Our target was a bulb-type lectin domain-containing protein from the Pentapetalae, possibly just one domain of it. The site was mostly strands and loops, mixing hydrophobic side chains with acidic and other polar ones.

The target sequence: MVLVDVSAQQPFHTTSQTYNNISLGSALTAQDDDTSWLSPSGEFAFGFQKIGNDGGFILAIWFNKIPERSIVWSANGNNLVQKGSTVELTADGQFMLNDIANGTQMFIAEQAAATGVAYAAMLDSGNFVLANRNSTNLWESFNHPTDTILPT

The starting minibinder, 91 residues long: QDLNLPKGRDIIKINEDVYKETADFLMKKYKDEKYEESENSVYTKVGKYWFILHYADGKLNIIFASNEPDKELEKTLKERVKEIKDFLKKQ

A model of the two together, with the target as the first chain:
């Protein structure tokens, strides 16, 4: 979500202080307005983008400083999901894309869930990570090239 | 064709001084382009593509992407990536 405040020099609009680790239980929903998790600088966003006029959504990381919001990574490639679909980090550390259209779940980081995921983060490097409580990365988007959607 | 997937991305481990030299190299080589800067990036629009140098955590990302693919321009931008990589080998 883009926050706009024209009245004052407010830190919540442009500061790295708005960067937060993404807690267990967090989710984003594919909807017409922007919903995303921002890197501390605001230069990268992880979330849903609507693609084309057919109402399909891609789950992606994009460069957030240009109006085109050019995609640099995607979880689901050409397998778009419908409005109302979600991505969630569950209480037990699963990170999954829930496709509302057919009720299916697509695990984004299946192998990481058993190793103690404590949070996720959209990093200023452009890397989206799942980490344990010691901040060791258990899964990274950089290790999963964009031309591959989840293993099947 | 992939609709909004990036058309090129390279991640190269460098320090900040080398990033600044690389950005200067790009802007001098393609001096007629309009460049924008953000906290960690220098970027320019080439036709329908954005070409982006992004630096954070000791890593340079070289990215180009477009919502409207153009294979001849993609070829040109891949050559630009190669020029940057060749520049980096000399540093």
């Amino acid at each position: 979500m883009v926050l706009v405040d024209v009245s004052a020099q407010q830190p919540f609009h442009t500061t790295s202080q708005t960067y937060n680790n993404i807690s267990l239980g967090s989710a984003l929903t594919a909807q017409d307005d922007d919903t995303s998790w921002l890197s501390p600088s605001g230069e990268f966003a992880f979330g849903f983008q609507k693609i084309g006029n057919d109402g399909g959504f891609i789950l992606a990381i994009w460069f957030n400083k240009i109006p085109e919001r050019s995609i640099v990574w995607s979880a689901n490639g050409n397998n778009l999901v419908q409005k109302g679909s979600t991505v969630e980090l569950t209480a037990d550390g699963q990170f999954m894309l829930n496709d509302i259209a057919n009720g299916t779940q697509m695990f984004i980081a299946e192998q990481a869930a058993a190793t103690g995921v404590a949070y996720a983060a959209m990093l200023d490097s452009g890397n989206f990570v799942l980490a344990n409580r010691n901040s060791t990365n258990l899964w990274e988007s950089f290790n999963h090239p964009t031309d591959t959607i989840l293993p099947t | 064709q992939d609709l909004n997937l990036p058309k090129g991305r390279d991640i190269i481990k460098i320090n900040e001084d080398v990033y600044k030299e690389t950005a200067d190299f790009l802007m001098k080589k393609y001096k007629d382009e309009k460049y924008e800067e953000s906290e960690n990036s220098v970027y320019t629009k080439v036709g329908k593509y954005w070409f982006i140098l992004h630096y954070a955590d000791g890593k340079l990302n070289i990215i180009f992407a477009s919502n409207e693919p153009d294979k001849e321009l993609e070829k040109t931008l891949k050559e630009r990536v190669k020029e940057i990589k060749d520049f980096l080998k000399k540093q």

All structures and effects here came from a predictive model rather than measurement, so real binding may differ. Each mutant was made from the current lead, the best binder up to that point.

The first mutant changed tyrosine 43 to methionine and tryptophan 50 to asparagine. Between them, these rings had covered the target's Phe63, Ile66 and Glu68. Predicted binding was sharply reduced. No reliable pose emerged, suggesting that one or both rings helped seat the binder.

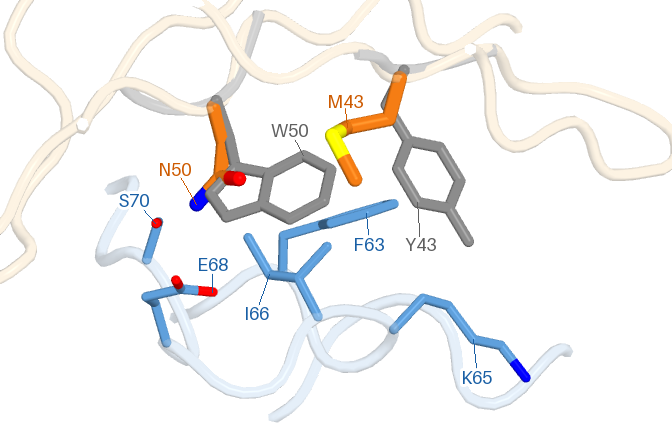
Tyrosine 43 to methionine and tryptophan 50 to asparagine, overlaid on the earlier pose near target Phe63, Ile66 and Glu68, with old side chains gray, new ones orange and target residues blue. Each close-up shows one of several predicted models, with close polar atoms joined by dashes; the text follows the consensus of the predictions, so the two can differ.

Next came serine 41 to isoleucine and histidine 54 to leucine. The serine had touched target Phe63, while the histidine had hydrogen-bonded to target Glu43 and the Asp124 backbone. The predicted effect was negative. The binder shifted, and its Leu54 kept only a contact with target Phe44. Leucine's side chain cannot hydrogen-bond, which probably contributed.

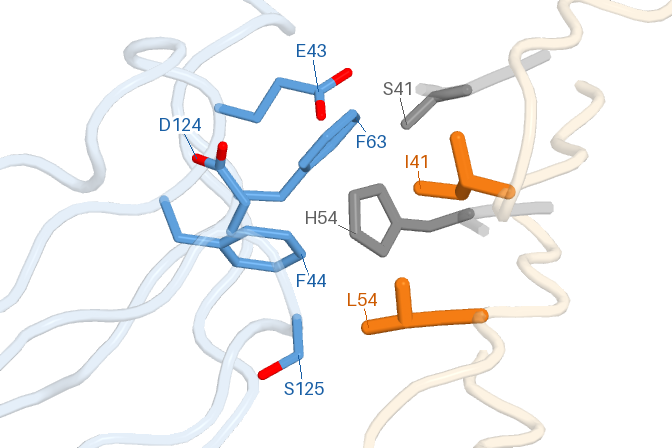
Serine 41 to isoleucine and histidine 54 to leucine, with target Glu43, Phe44, Phe63 and Asp124.

Glutamate 39 to proline and aspartate 57 to asparagine altered loop residues that had grazed target Glu43 and Ser125, respectively. This mutant was predicted to bind worse. The binder's Pro39 made no lasting contact, and its His54 lost the bond to target Glu43, perhaps because proline reshaped the loop.

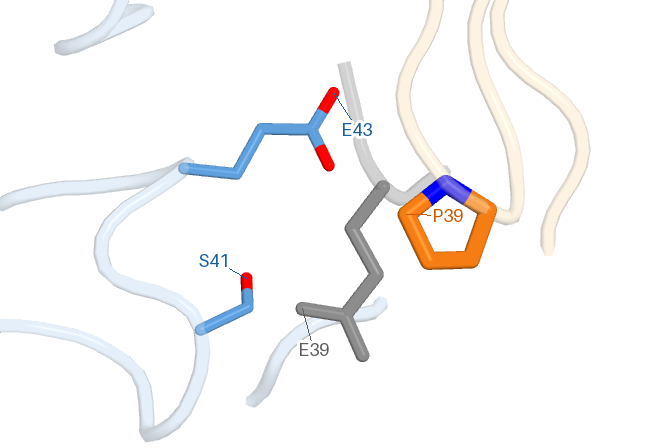
Glutamate 39 to proline, beside target Ser41 and Glu43.

Another mutant combined leucine 3 to lysine, asparagine 40 to phenylalanine and alanine 65 to glycine. The leucine had rested on target Ile51, the asparagine had hydrogen-bonded to Glu43, and the alanine had brushed Ser70. The set was predicted to impair binding. The binder could not be placed reliably, so lost packing or hydrogen bonding remained a guess.

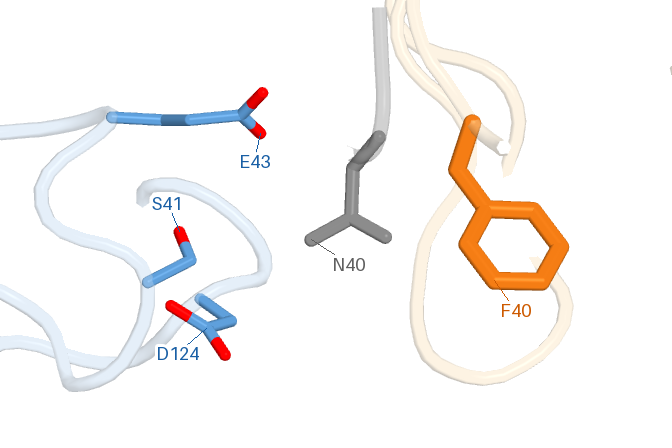
Asparagine 40 to phenylalanine, overlaid on the earlier pose near target Glu43 and Asp124.

Lysine 45 to tyrosine came with asparagine 67 to tyrosine. The lysine had formed a salt bridge with target Glu68, which the asparagine had only skimmed. The predicted effect was strongly negative. The pose became uncertain, plausibly because tyrosine could not supply the complementary charge.

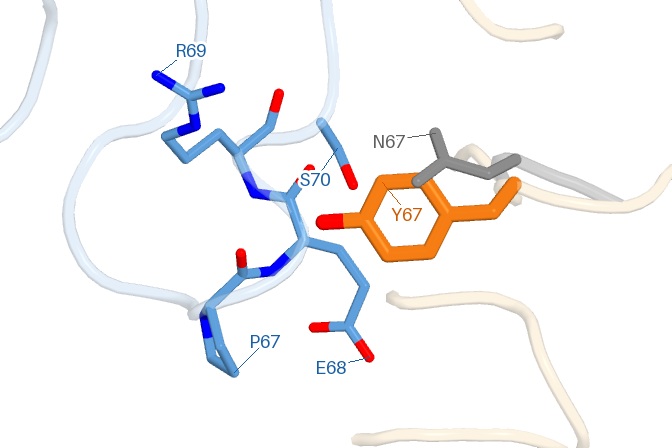
Asparagine 67 to tyrosine, overlaid on the earlier pose near target Glu68 and Arg69.

Then came leucine 5 to alanine and tyrosine 43 to lysine. The leucine had lightly touched target Ile71, and the tyrosine had lain across Phe63 and Ile66. Predicted binding was reduced. In a shifted pose, binder Lys43 reached target Ile66 but not Phe63, suggesting that a slender chain covered this patch less well than a ring.

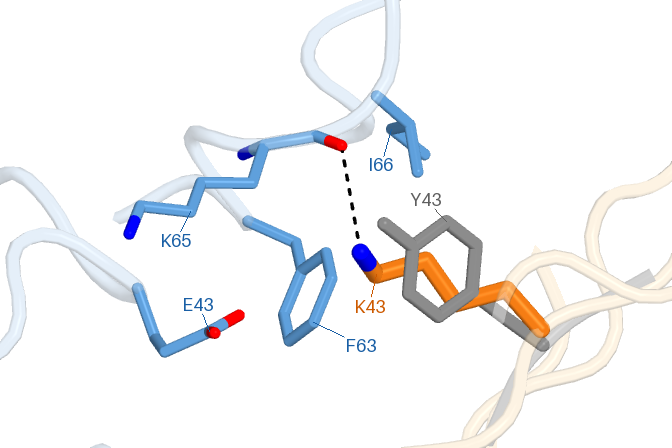
Tyrosine 43 to lysine, with target Phe63, Lys65 and Ile66.

Aspartate 2 to arginine, lysine 45 to methionine and alanine 65 to methionine replaced, respectively, a faint contact with target Asn78, the salt bridge to Glu68 and a faint contact with Ser70. Together they were predicted to be deleterious. No dependable pose remained, and the missing salt bridge was again a suspect.

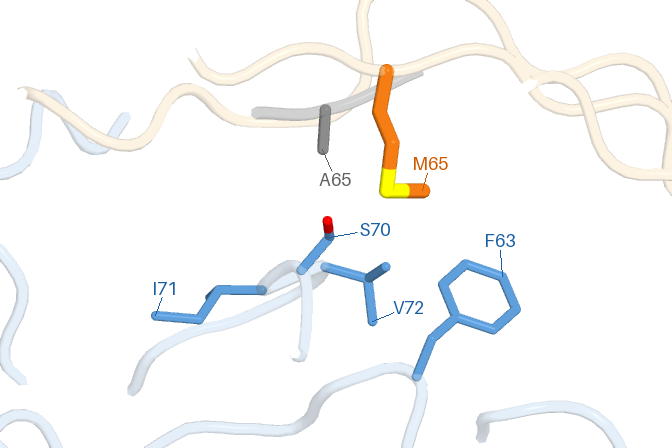
Alanine 65 to methionine, near target Ser70, Ile71 and Val72.

Aspartate 2 to tryptophan and alanine 65 to asparagine revisited those two faint contacts. Predicted binding was essentially unchanged, and the current lead stayed. Binder Trp2 settled on target Gly77 and binder Asn65 hydrogen-bonded to target Ser70, but the pose shifted and lost its packing on target Phe142, possibly cancelling the gains.

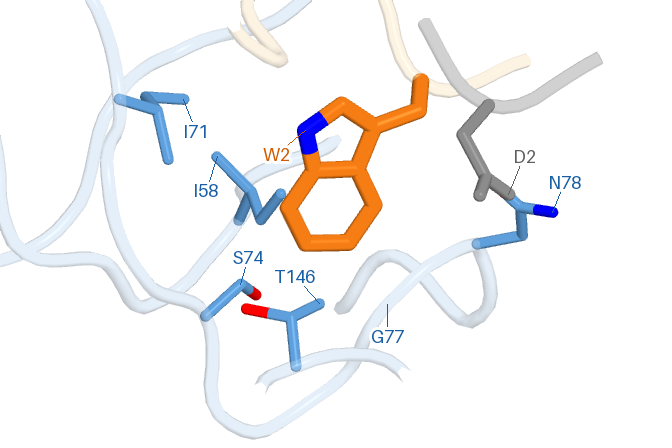
Aspartate 2 to tryptophan, near target Gly77 and Asn78.

The following mutant carried leucine 5 to serine, tyrosine 43 to isoleucine and asparagine 61 to serine. The old residues had, in turn, grazed target Ile71, covered Phe63 and Ile66, and hydrogen-bonded to the Ser125 backbone. It was predicted to bind far worse. Its placement was unclear, though the result again fitted a role for the binder's Tyr43.

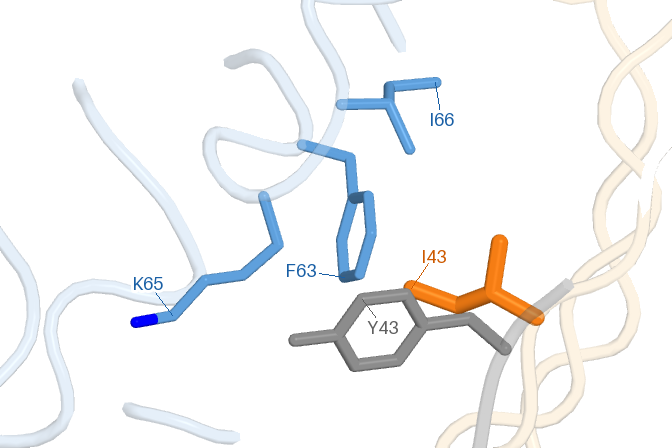
Tyrosine 43 to isoleucine, with target Phe63, Lys65 and Ile66.

Lysine 20 to glutamate changed a helix residue without steady target contact, and asparagine 67 to lysine changed one skimming target Glu68. The pair was predicted to be neutral and was not kept. Binder Lys67 leaned on that glutamate, but contacts with target Phe142 and Ser125 disappeared, perhaps offsetting it.

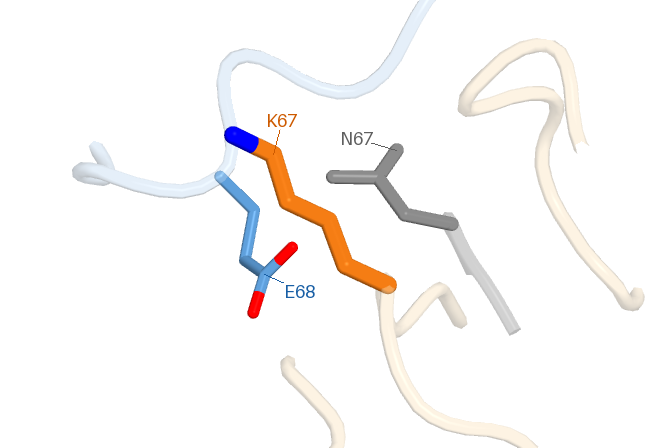
Asparagine 67 to lysine, beside target Glu68.

Proline 6 to lysine, asparagine 40 to lysine and aspartate 57 to glycine followed. The proline had sat against target Ile71 and Val72, the asparagine had bonded to Glu43, and the aspartate had grazed Ser125. These mutations were predicted to impair binding severely. With no trustworthy pose, the contacts could not explain why.

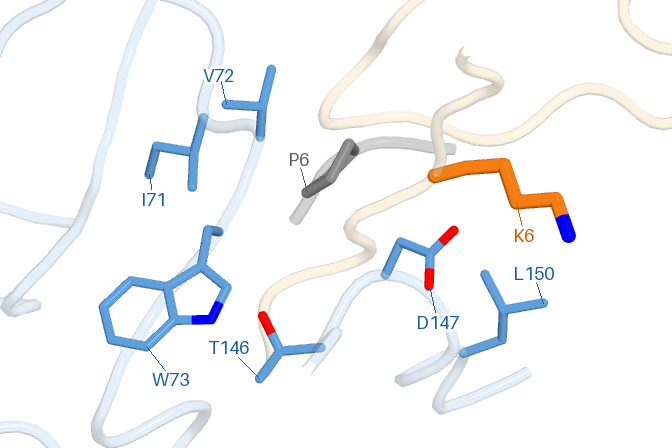
Proline 6 to lysine, near target Ile71, Val72 and Trp73.

Serine 41 to threonine, tryptophan 50 to tyrosine and isoleucine 52 to tyrosine were tried together. The serine and isoleucine had touched target Phe63, and the tryptophan had contacted Ile66 and hydrogen-bonded to Glu68. The predicted effect was negative. No clear pose formed, possibly because larger side chains crowded target Phe63.

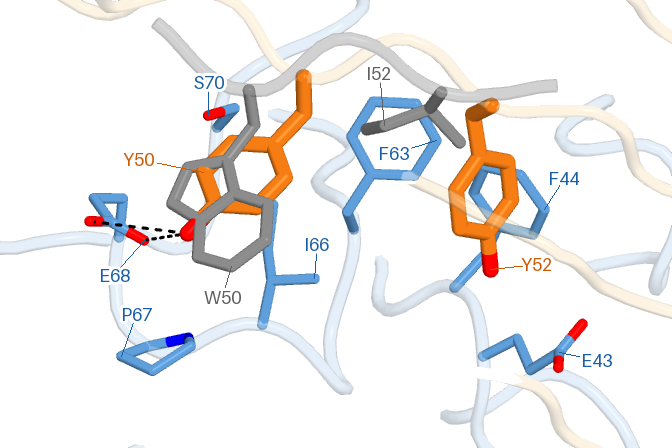
Tryptophan 50 to tyrosine and isoleucine 52 to tyrosine, with target Phe63, Ile66 and Glu68.

Next were leucine 5 to isoleucine, proline 6 to glutamine and glutamate 21 to lysine. The leucine had brushed target Ile71, the proline had rested on Ile71 and Val72, and the glutamate had lacked steady contact. Predicted binding was greatly improved, and this mutant became the current lead.

Binder Ile5 now packed against target Ile71 and Ile149, while binder Asn4 and Gln6 both made backbone-to-backbone hydrogen bonds with that same Ile71. Proline has no backbone amide hydrogen to donate, so replacing it probably let the chains pair like neighbouring strands. Binder Lys21 stayed out of the interface, but none of the three mutations was tested alone.

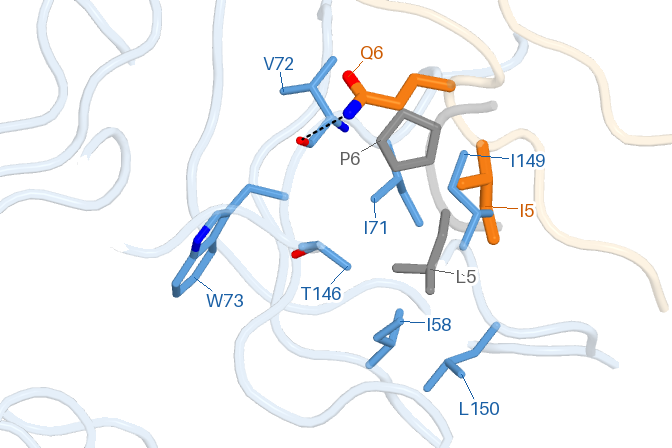
Leucine 5 to isoleucine and proline 6 to glutamine, with target Ile71, Val72 and Ile149.

On that background came aspartate 57 to glutamate and lysine 59 to leucine. The aspartate had been resting on target Ser125, and the lysine had scarcely reached Phe142. The predicted effect was positive, so the pair was carried forward into the current lead.

Binder Glu57 hydrogen-bonded to target Ser125 and the Asp124 backbone, despite approaching that aspartate's negative charge, and binder Leu59 packed against target Phe142. Longer reach, a better hydrophobic match, or both may have helped.

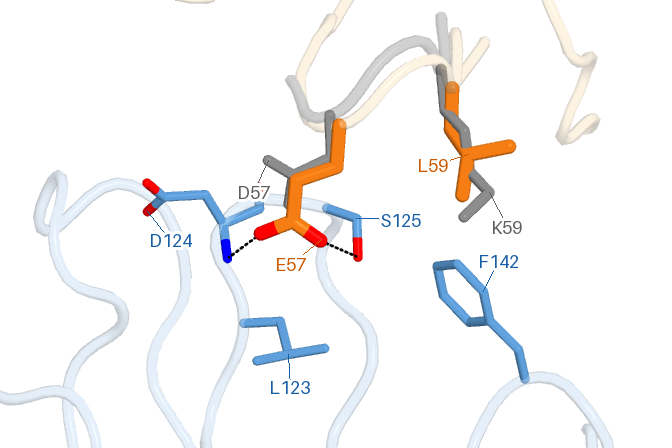
Aspartate 57 to glutamate and lysine 59 to leucine, with target Asp124, Ser125 and Phe142.

Lysine 31 to proline changed a loop residue without steady target contact, and alanine 65 to serine changed one grazing target Ser70. Predicted binding was about the same, so neither was kept. Binder Ser65 hydrogen-bonded to target Ser70, while binder Asn40 lost its backbone bond to target Glu43, perhaps an even trade.

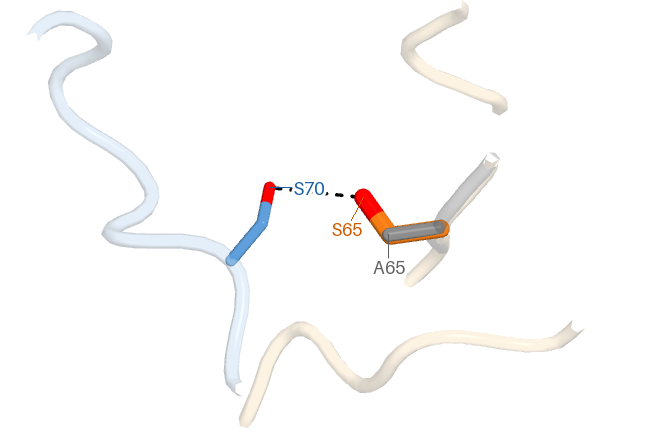
Alanine 65 to serine, beside target Ser70.

The best design overall therefore carried Ile5, Gln6, Lys21, Glu57 and Leu59. It was predicted to bind far better than the start, with a confidently modelled interface.

Its sequence: QDLNIQKGRDIIKINEDVYKKTADFLMKKYKDEKYEESENSVYTKVGKYWFILHYAEGLLNIIFASNEPDKELEKTLKERVKEIKDFLKKQ

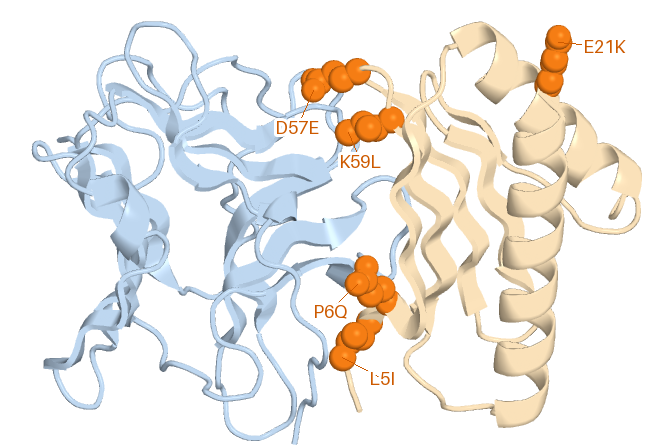
The whole final complex, with the target pale blue, the binder pale orange and the mutated side chains as orange spheres.

So what did this target want? The predictions favored a binder backbone free to pair with target Ile71 at positions 4 and 6, with a hydrophobic side chain between them. They favored aromatic Tyr43 and Trp50, alongside Ile52, over the target's Phe63 and Ile66, and a positive Lys45 facing target Glu68. Around target Glu43, they favored hydrogen-bond donors such as the binder's Asn40 and His54. They also favored a long polar side chain at 57 together with a hydrophobic one at 59, reaching target Ser125 and Phe142.

The predictions argued against proline at binder position 6, and against removing those rings, that positive charge or those donors, while extra hydrogen bonds from position 65 brought no net gain. Because the mutations always came in groups, each single-position preference remained an inference.